Design review of an antibody Fv against ribosomal protein uL23

The surface this binder covers on uL23, a large ribosomal subunit protein from an unclassified member of the Actinomycetota, runs from a largely hydrophobic patch to the acidic stretch and short tail that end the sequence. The binder is an antibody Fv with heavy and light variable domains. All structures and changes in binding described here are computed, and none is confirmed by measurement.

Target sequence: MKDPRDIIISPIVSEKSYAAVEQKQYSFYIDPRVDKEEVKKAFEKIFNVTVLSVNTINVKAKPKRLGKSTGYSARMKKAIVKVGKKDKIDFFESTV

Starting design: VH: QVQLVQSGAEVKKPGSSVKVSCKASGGSFHAFSVSWVRQAPGQGLEWMGRIFFPLIFRNYAQKFQGRVTITADESTSTAYMELSSLRSEDTAVYYCASRRRSISDDNEVRNIWGQGTMVTVSS VL: DIQMTQSPSSLSASVGDRVTITCRASQGDTNNLAWYQQKPGKAPKLLIYDTKHQATGVPSRFSGSGSGTDFTFTISSLQPEDIATYYCQQKQINSRTFGGGTKVEIK

A model of the two together, with the target as the first chain:
């Protein structure tokens, strides 16, 4: 049983992802080893919302510097999660 | 109804730290964002930072980066703001604020604010 | 962090007057701007969110507009109970900044 917080890693912050919130679509980096159904269940448990659909996108690894050495970022997978019309994700809402 | 109840007023010496608590009460609290805002006497509002519980996501205003630490304890529905290396200009009322969290509905956007915690920094 | 320039810093108007307050963001392109009312000794109260939407229970005389970097808050007919300081706040996922405030008084 995988902890939902190990599946849903972090929100994706961009103008594109923020604009999609008006259409109840929320973008997150996720564990690349999980499938859409696991993402759906994790997302519903964390945010207490109804997930209507999940789309996933592979993200290319990028070179990065680690102190004196270089390497590549870990492989990432994005999920675009659509939720019900009445559901809201507090992180993206108009909070103070 | 959910309320945010803050810890009491504090008097601190320069160079020390203060940790203010903000407890959500009056309901079950699951997945919430808490922001911290301060206001020096006679001055405007100043956003300090926030925390979002399930992902333990934190954002800090640049001015406070390195001096502020915002944490939370989900089991007690309590958020904390700790400000270190206090100076006299840190004398202010410190507020926590969150979105109203309701199971039912339809309803509109409103914020809930704690009552404020006066922190005085003096010799 | 985005800087918010709010003007004027204070104003005085008569009951019934139209009052206009402006905020300018240093950069960014967002409709996630809020306006707050604060009376002495009280926590702020949300009036307008997402640039133009009234919060729950807010009288219709309070409105907001704008886009891009320029935003306006309007009280269509000033009432005695509207004496307060008003603040804008831009809200993005990584940056949240208040304007400097506008103190509104009755002549």
């Amino acid at each position: 049983m995988k902890d939902p917080r190990d599946i849903i890693i972090s929100p994706i912050v961009s103008e594109k992802s923020y604009a999609a919130v008006e259409q109840k679509q929320y973008s997150f980096y996720i564990d690349p080893r999980v499938d859409k159904e696991e993402v759906k269940k994790a997302f519903e448990k964390i945010f207490n919302v109804t997930v209507l659909s999940v789309n996933t996108i592979n993200v290319k690894a990028k070179p990065k510097r680690l102190g004196k050495s270089t390497g590549y970022s870990a492989r990432m997978k994005k999920a675009i999660v659509k939720v019900g019309k009445k559901d809201k994700i507090d992180f993206f809402e108009s909070t103070v | 109804q959910v309320q945010l109840v803050q810890s009491g007023a504090e008097v601190k010496k320069p160079g020390s730290s203060v940790k203010v608590s903000c407890k959500a009460s009056g309901g079950s609290f699951h997945a919430f964002s808490v922001s911290w805002v301060r206001q020096a006497p006679g001055q405007g509002l100043e956003w300090m930072g926030r925390i979002f519980f399930p992902l333990i996501f934190r954002n800090y205003a640049q001015k406070f980066q390195g001096r502020v630490t915002i944490t939370a304890d989900e089991s007690t529905s309590t958020a904390y703001m700790e400000l270190s290396s206090l100076r006299s200009e840190d004398t202010a009322v410190y507020y926590c604020a969150s979105r109203r969290r309701s199971i039912s509905d339809d309803n509109e956007v409103r914020n809930i604010w704690g009552q404020g915690t006066m922190v005085t920094v003096s010799s | 962090d985005i800087q918010m320039t709010q003007s004027p810093s204070s104003l005085s108007a008569s009951v019934g007057d139209r009052v206009t307050i402006t905020c300018r963001a240093s950069q960014g392109d967002t409709n996630n701007l809020a306006w707050y009312q604060q009376k002495p000794g009280k926590a702020p109260k949300l009036l307008i969110y997402d640039t133009k939407h009234q919060a729950t229970g807010v009288p219709s005389r309070f409105s907001g507009s704008g886009s891009g970097t320029d935003f306006t808050f309007t009280i269509s007919s000033l009432q005695p109970e509207d004496i307060a300081t008003y603040y804008c706040q831009q809200k993005q996922i990584n940056s949240r900044t208040f304007g400097g405030g506008t103190k509104v008084e009755i002549k």

Binder residues carry H: or L: for the heavy or light chain, and target residues have no prefix. Numbering is sequential along each chain and follows no antibody scheme. At the start, CDR-H2 lies against P11, I46, F47 and F91, while both chains surround the terminal V96. Each round edits the baseline, the best design so far.

Round 1 makes L:N32T, and the variant is predicted to bind about as well as the baseline. The CDR-L1 asparagine rests against Y18 and hydrogen bonds to it, whereas threonine only grazes the ring. That bond appears to contribute little, and the baseline stays.

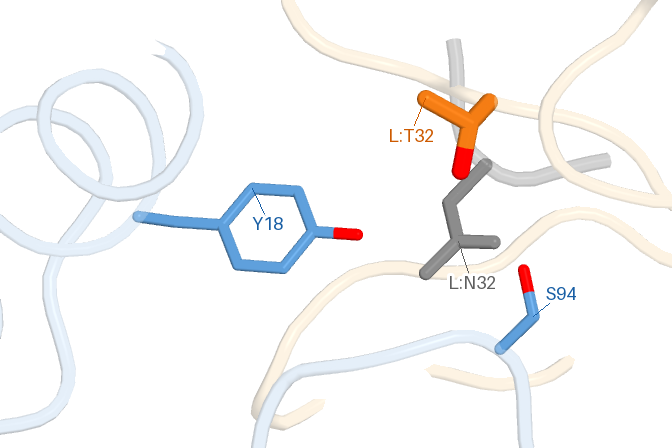
L:N32T beside Y18 and S94, with the old side chain gray, the new one orange and target residues blue, as in all close-ups. In every panel, a dashed line is a polar contact in that particular model; only those that persist from model to model count as bonds in the text.

In round 2, under H:S35E/H:F57M/L:D50T/L:I93T, predicted affinity moves downward. In the baseline, H:S35 hydrogen bonds to the V96 backbone and L:D50 to S94, while H:F57 and L:I93 both meet F91. The variant cannot be placed reliably on the target, so contacts cannot explain the loss. The edits are dropped.

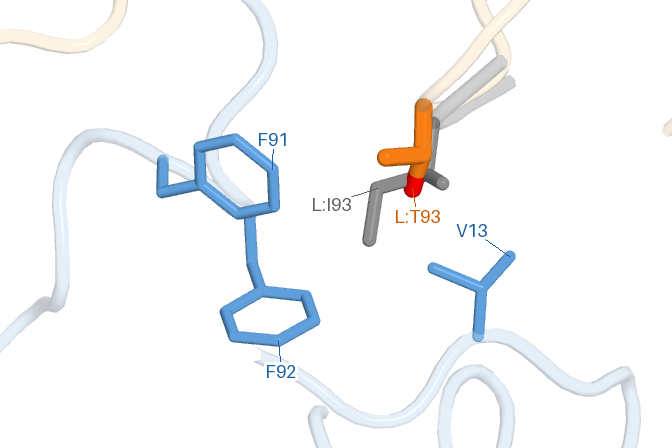
L:I93T near V13, F91 and F92, with the variant laid onto the earlier design's pose.

With L:Q92Y introduced in round 3, computed affinity rises. The CDR-L3 glutamine has no lasting partner, but tyrosine lies against E15 and hydrogen bonds to it. Its neighbour L:I93 trades F91 and F92 for S14 and E15. A longer side chain with a polar tip probably lets the loop use a carboxylate it was missing. The edit joins the baseline.

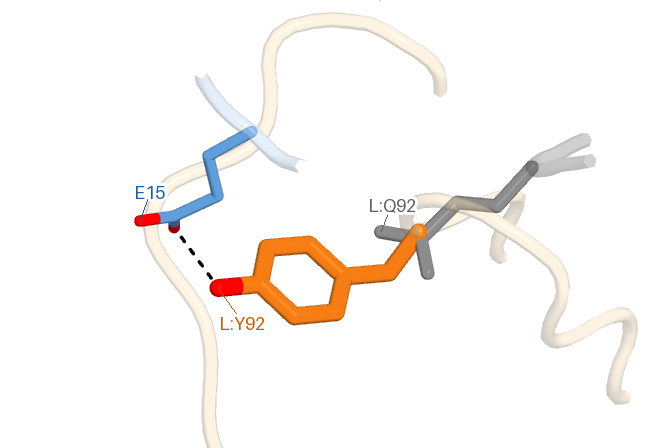
L:Q92Y with E15 of the target.

Round 4's L:K91Y is expected to improve binding. This CDR-L3 position keeps touching T95 but gives up lysine's hydrogen bond to its backbone. Meanwhile H:N111 and L:Y36 gain hydrogen bonds to T95 and H:H30 gains one to the I46 backbone, though some contact with D90 and V96 goes. The ring may help by seating the tail differently between the chains. It is carried forward.

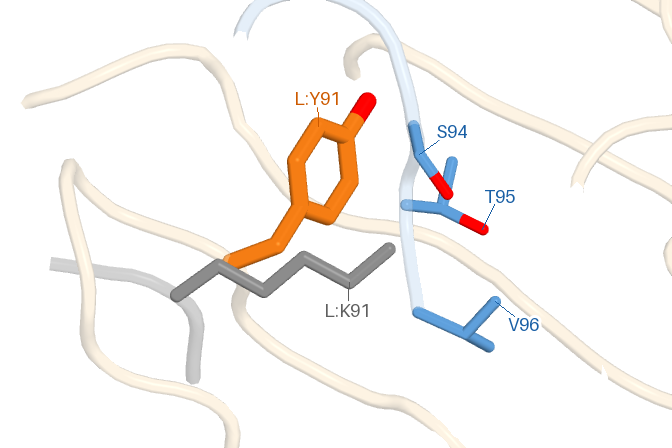
L:K91Y beside S94, T95 and V96.

Round 5 logs H:F57W, with predicted affinity maintained. In CDR-H2, phenylalanine covers P11, V13 and F91. Tryptophan leaves V13 but adds I8, S10, F47 and a hydrogen bond to the I9 backbone. Losses elsewhere, including the salt bridge from H:R101 to D90, may cancel the wider coverage. The baseline keeps phenylalanine.

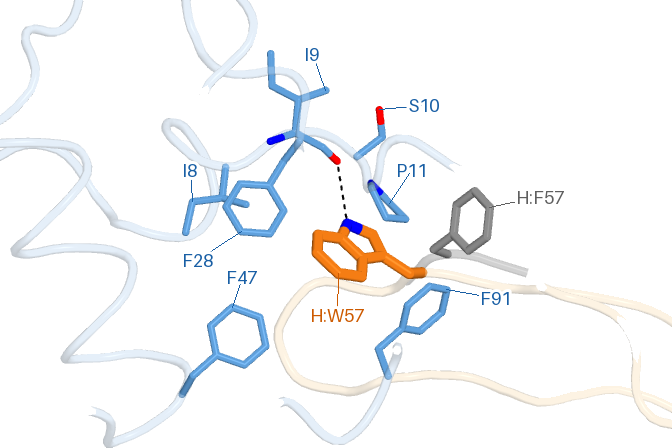
H:F57W among I8, I9, S10, P11, F28, F47 and F91.

In round 6, the H:S33H/H:P54H/H:D106E/L:Y91N variant is modelled to bind far less favorably than the baseline. H:H54 only brushes R5 and I46, where proline sat closely, and H:H33 makes only glancing contacts. H:E106 exchanges contacts with K86 and K88 for a place near the like-charged D87. L:N91 bonds to the S94 backbone, but L:Y36 loses its bond to T95. Looser packing and repulsion are both plausible causes, and none of the edits is kept.

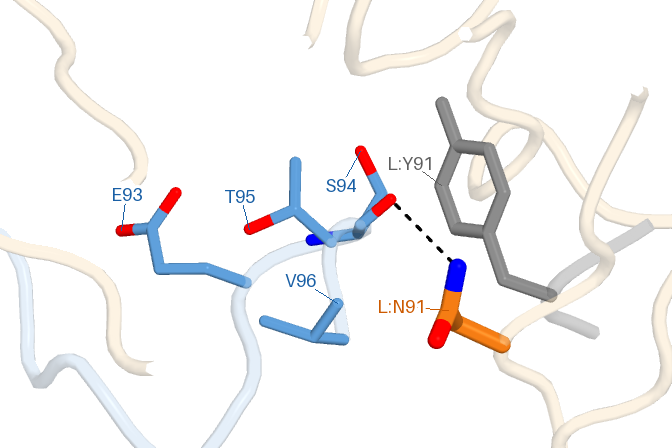
L:Y91N with E93, S94, T95 and V96.

Round 7 makes L:Y92H, and predicted binding is about the same. Histidine retains the hydrogen bond to E15 without tyrosine's packing, which suggests that the polar contact matters more than ring size. Tyrosine stays in the baseline.

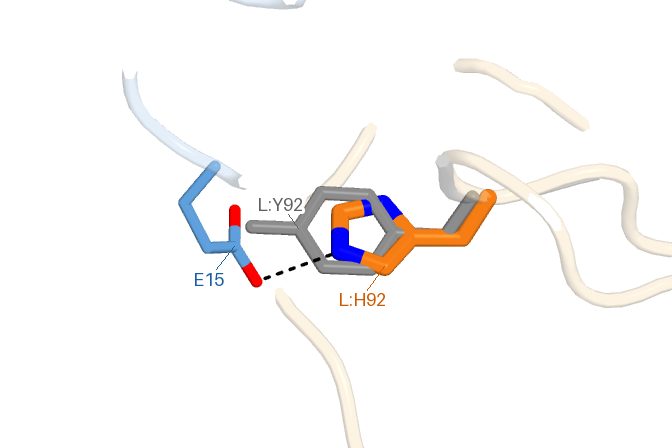
L:Y92H next to E15.

Under L:Y91W, in round 8, computed affinity moves downward. Tryptophan rests on S94 where tyrosine rested on T95. The hydrogen bonds from H:N111 and L:Y36 to T95 disappear, as does the H:R101 salt bridge to D90. The double ring may be too bulky to preserve the tail's arrangement, and it is discarded.

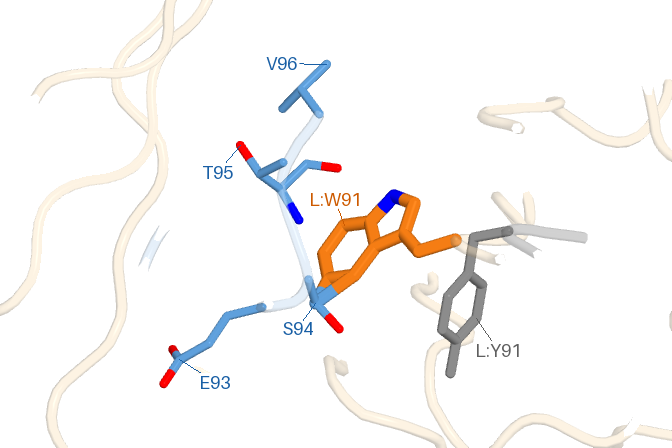
L:Y91W alongside E93, S94, T95 and V96.

With H:P54W/H:L55I/H:R99Q/L:N94F introduced in round 9, predicted affinity falls. H:W54 adds I8, L:F94 adds Y18 and F91, and position H:55 moves from I8 and F28 to P11 and F91. In CDR-H3, H:Q99 replaces arginine's salt bridge to D90 with hydrogen bonds to D90 and T95. The pose shifts, and H:F52 comes off F47. The new contacts seem not to repay those disturbed, though no one edit can be blamed. The baseline stands.

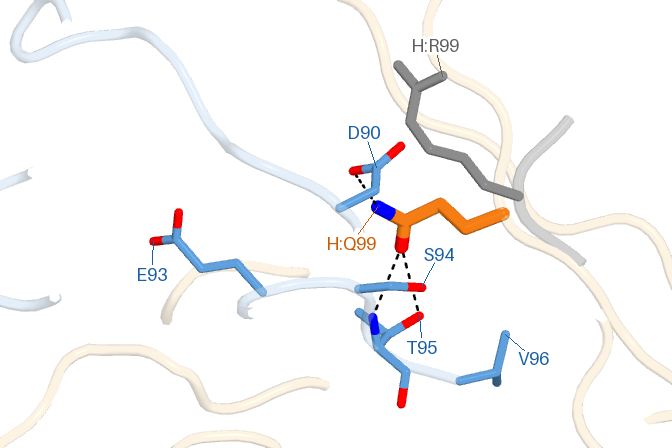
H:R99Q near D90 and E93 through V96, with the old binder laid onto the new pose.

Round 10's H:A31T/H:P54V/H:F57Y/H:R101K is expected to improve binding. H:V54 keeps proline's contacts with R5 and I46 and adds F47, while H:T31 and H:Y57 keep their predecessors' partners. H:K101 makes no stable contact, giving up arginine's salt bridge to D90. Elsewhere H:L55 gains I9 and S10, H:R50 bonds to Y18, and H:N111 loses its bond to T95. Fuller coverage of the hydrophobic patch is a plausible reason, but credit belongs to the set, which enters the baseline.

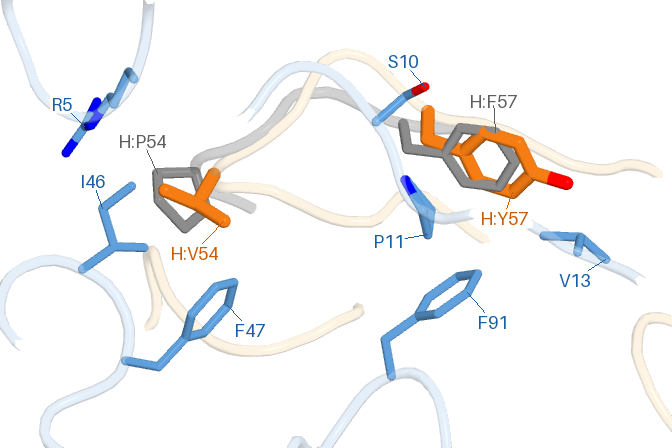
H:F57Y and H:P54V with R5, S10, P11, V13, I46, F47 and F91.

Round 11 logs L:Q89E, with predicted affinity much worsened. The CDR-L3 glutamine hydrogen bonds to the T95 backbone, whereas glutamate touches V96 and bonds to its backbone. CDR-H2 also loses contacts with P11, Y18 and F47. The two side chains are nearly the same size, so the likely cost is replacing a hydrogen bond donor with a negative charge beside an acidic tail. Glutamine stays.

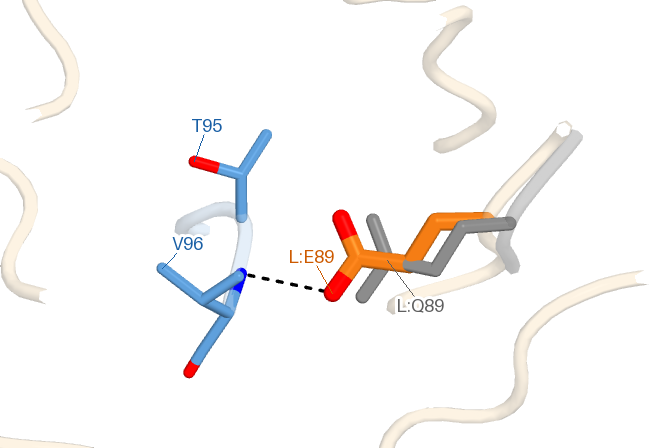
L:Q89E beside T95 and V96, with the old binder laid onto the new pose.

In round 12, the H:R50K/L:Y91D/L:R96K variant binds far less favorably in the modelled complex. In the baseline, H:R50 bonds to Y18 and the F91 backbone, and L:R96 to the backbone from S94 to V96. Neither lysine reproduces those bonds, so charge alone seems an inadequate substitute. L:D91 merely skims the tail and brings another acid to it. These effects cannot be separated, and the set is dropped.

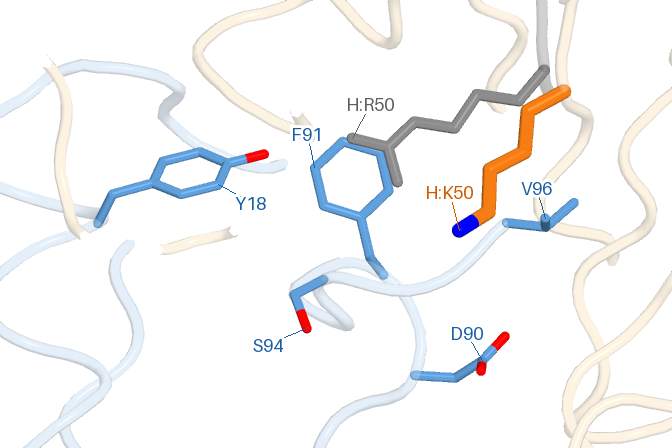
H:R50K among Y18, D90, F91, S94 and V96.

Round 13 makes H:Y57M/H:R99Y, and the variant is predicted to bind far worse. Methionine touches S10 and P11 but leaves V13 and F91. H:Y99 still lies along E93 and S94 but cannot form the salt bridge to D90. Either loss could outweigh any relief from removing a positive charge near K88. Neither edit is kept.

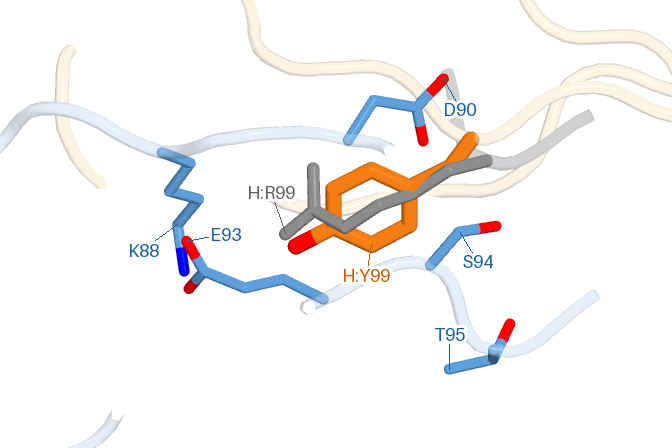
H:R99Y with K88, D90, E93, S94 and T95.

Under H:S33T/L:N32R, in round 14, computed affinity moves upward. In CDR-H1, threonine keeps serine's contact with F91 and hydrogen bonds to D90 through both backbone and side chain. L:N32 has no lasting contact by now, whereas arginine lies along Y18 and bonds to the F92 backbone, a reach suited to its length. Either edit or both may be responsible, and both are carried forward.

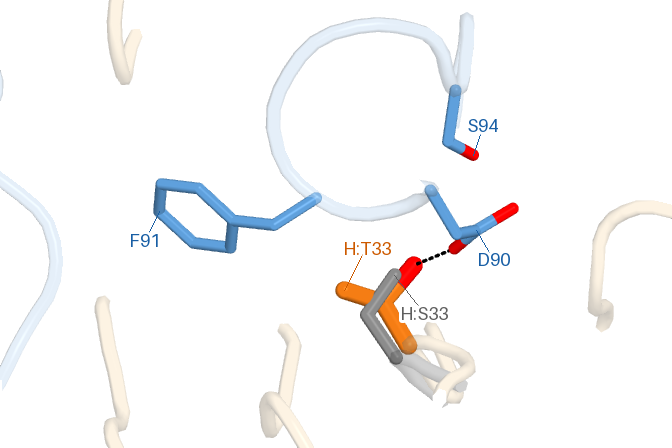
H:S33T beside D90, F91 and S94.

With L:N94E introduced in round 15, predicted affinity falls. Glutamate keeps asparagine's contact with V13 and adds a hydrogen bond to Y18, but its CDR-L3 neighbours L:Y92 and L:I93 lose packing along V13, S14 and E15. An acid near E15 may unsettle the loop. The baseline is unchanged.

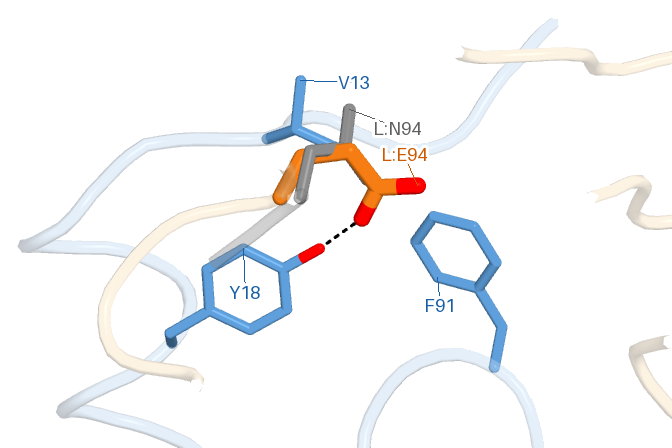
L:N94E near V13, Y18 and F91.

Round 16's H:T33W/H:N107D/L:Y92F is expected to weaken binding greatly. H:W33 meets S94 in place of D90 and F91, perhaps because it cannot fit where threonine sits. L:F92 still touches E15 but lacks the hydroxyl to bond with it. Position H:107 has no consistent partner before or after, so contacts say nothing about its role. The set is discarded.

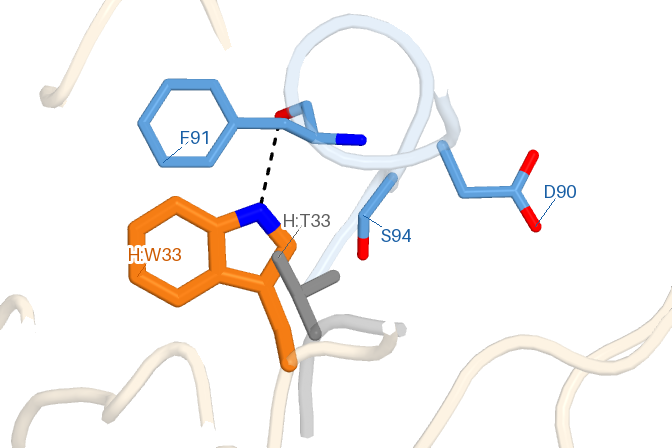
H:T33W with D90, F91 and S94.

Round 17 logs H:L55I/H:N107M/L:Y91F/L:Y92F, with predicted affinity worsened. H:I55 adds P11 to leucine's contacts, L:F91 spreads from T95 onto S94 and V96, and H:M107 finds no partner. The hydrogen bond to E15 goes again, and H:R99 switches its salt bridge from D90 to E93. Extra nonpolar contact apparently does not offset the polar changes, and the baseline stays.

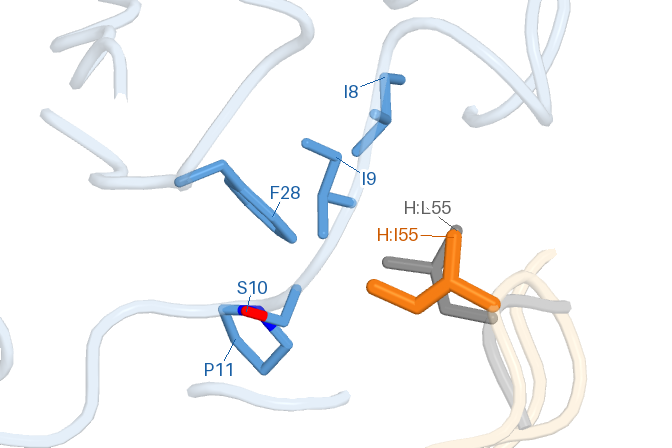
H:L55I among I8, I9, S10, P11 and F28.

In round 18, the H:F32S/H:D106P/L:R96L variant is modelled to bind more favorably than the baseline. H:S32 only grazes D90, where phenylalanine rested, and H:P106 stays at the margin near K86 and K88. L:L96 keeps touching V96 but gives up arginine's hydrogen bonds to the tail backbone, and H:T33 loses its bonds to D90. In return H:R50 bonds to the V96 backbone, H:T31 reaches I46 and H:Y57 regains V13. Leucine may suit the nonpolar V96 while H:R50 takes over the polar role, but the contacts do not settle the cause. The set is kept.

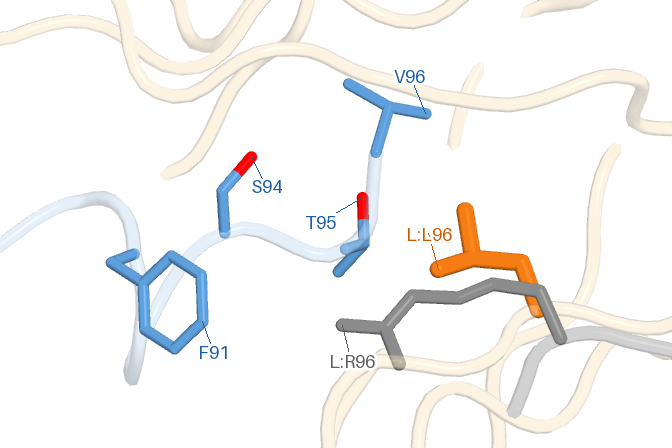
L:R96L beside F91, S94, T95 and V96.

The round 18 design is the best overall, with a confidently modelled interface and far better predicted binding than the start. It carries H:A31T/H:F32S/H:S33T/H:P54V/H:F57Y/H:R101K/H:D106P and L:N32R/L:K91Y/L:Q92Y/L:R96L.

Final design: VH: QVQLVQSGAEVKKPGSSVKVSCKASGGSFHTSTVSWVRQAPGQGLEWMGRIFFVLIYRNYAQKFQGRVTITADESTSTAYMELSSLRSEDTAVYYCASRRKSISDPNEVRNIWGQGTMVTVSS VL: DIQMTQSPSSLSASVGDRVTITCRASQGDTNRLAWYQQKPGKAPKLLIYDTKHQATGVPSRFSGSGSGTDFTFTISSLQPEDIATYYCQQYYINSLTFGGGTKVEIK

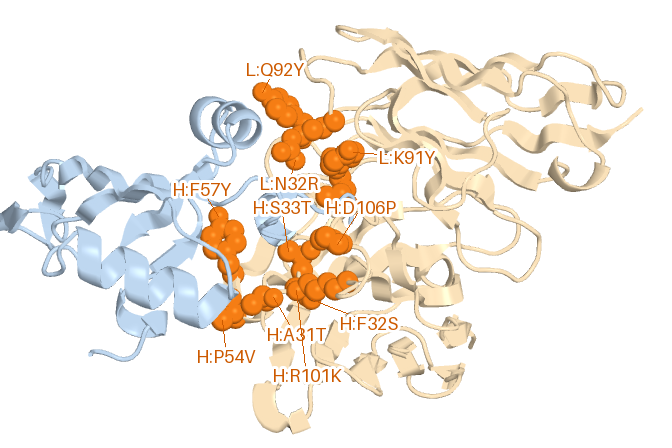
The whole final complex, with the target pale blue, the binder pale orange and side chains that differ from the start as orange spheres.

On the patch formed by I8, P11, F28, I46, F47 and F91, the predictions favor a hydrophobic CDR-H2, with aromatic rings at H:52 and H:57 and moderate aliphatic side chains at H:54 and H:55. Tryptophan at H:57 brings no predicted gain. For D90 they favor arginine at H:99, joined in the final model by a salt bridge from H:K101, and a small polar residue nearby at H:33. An arginine at L:32 spans Y18 and the F92 backbone. Most of these preferences rest on grouped edits or on contacts alone.

Single edits give firmer guidance in CDR-L3. The predictions favor neutral glutamine at L:89 and tyrosine at L:91 against T95, and tyrosine or histidine at L:92 facing E15, although the final model shows only packing there. V96 sits among H:S35, H:A97, H:N111 and L:L96, with H:R50 holding its backbone. The changes to avoid are glutamate at L:89 or L:94, tryptophan at L:91 and, more tentatively, any further acid near the target's tail.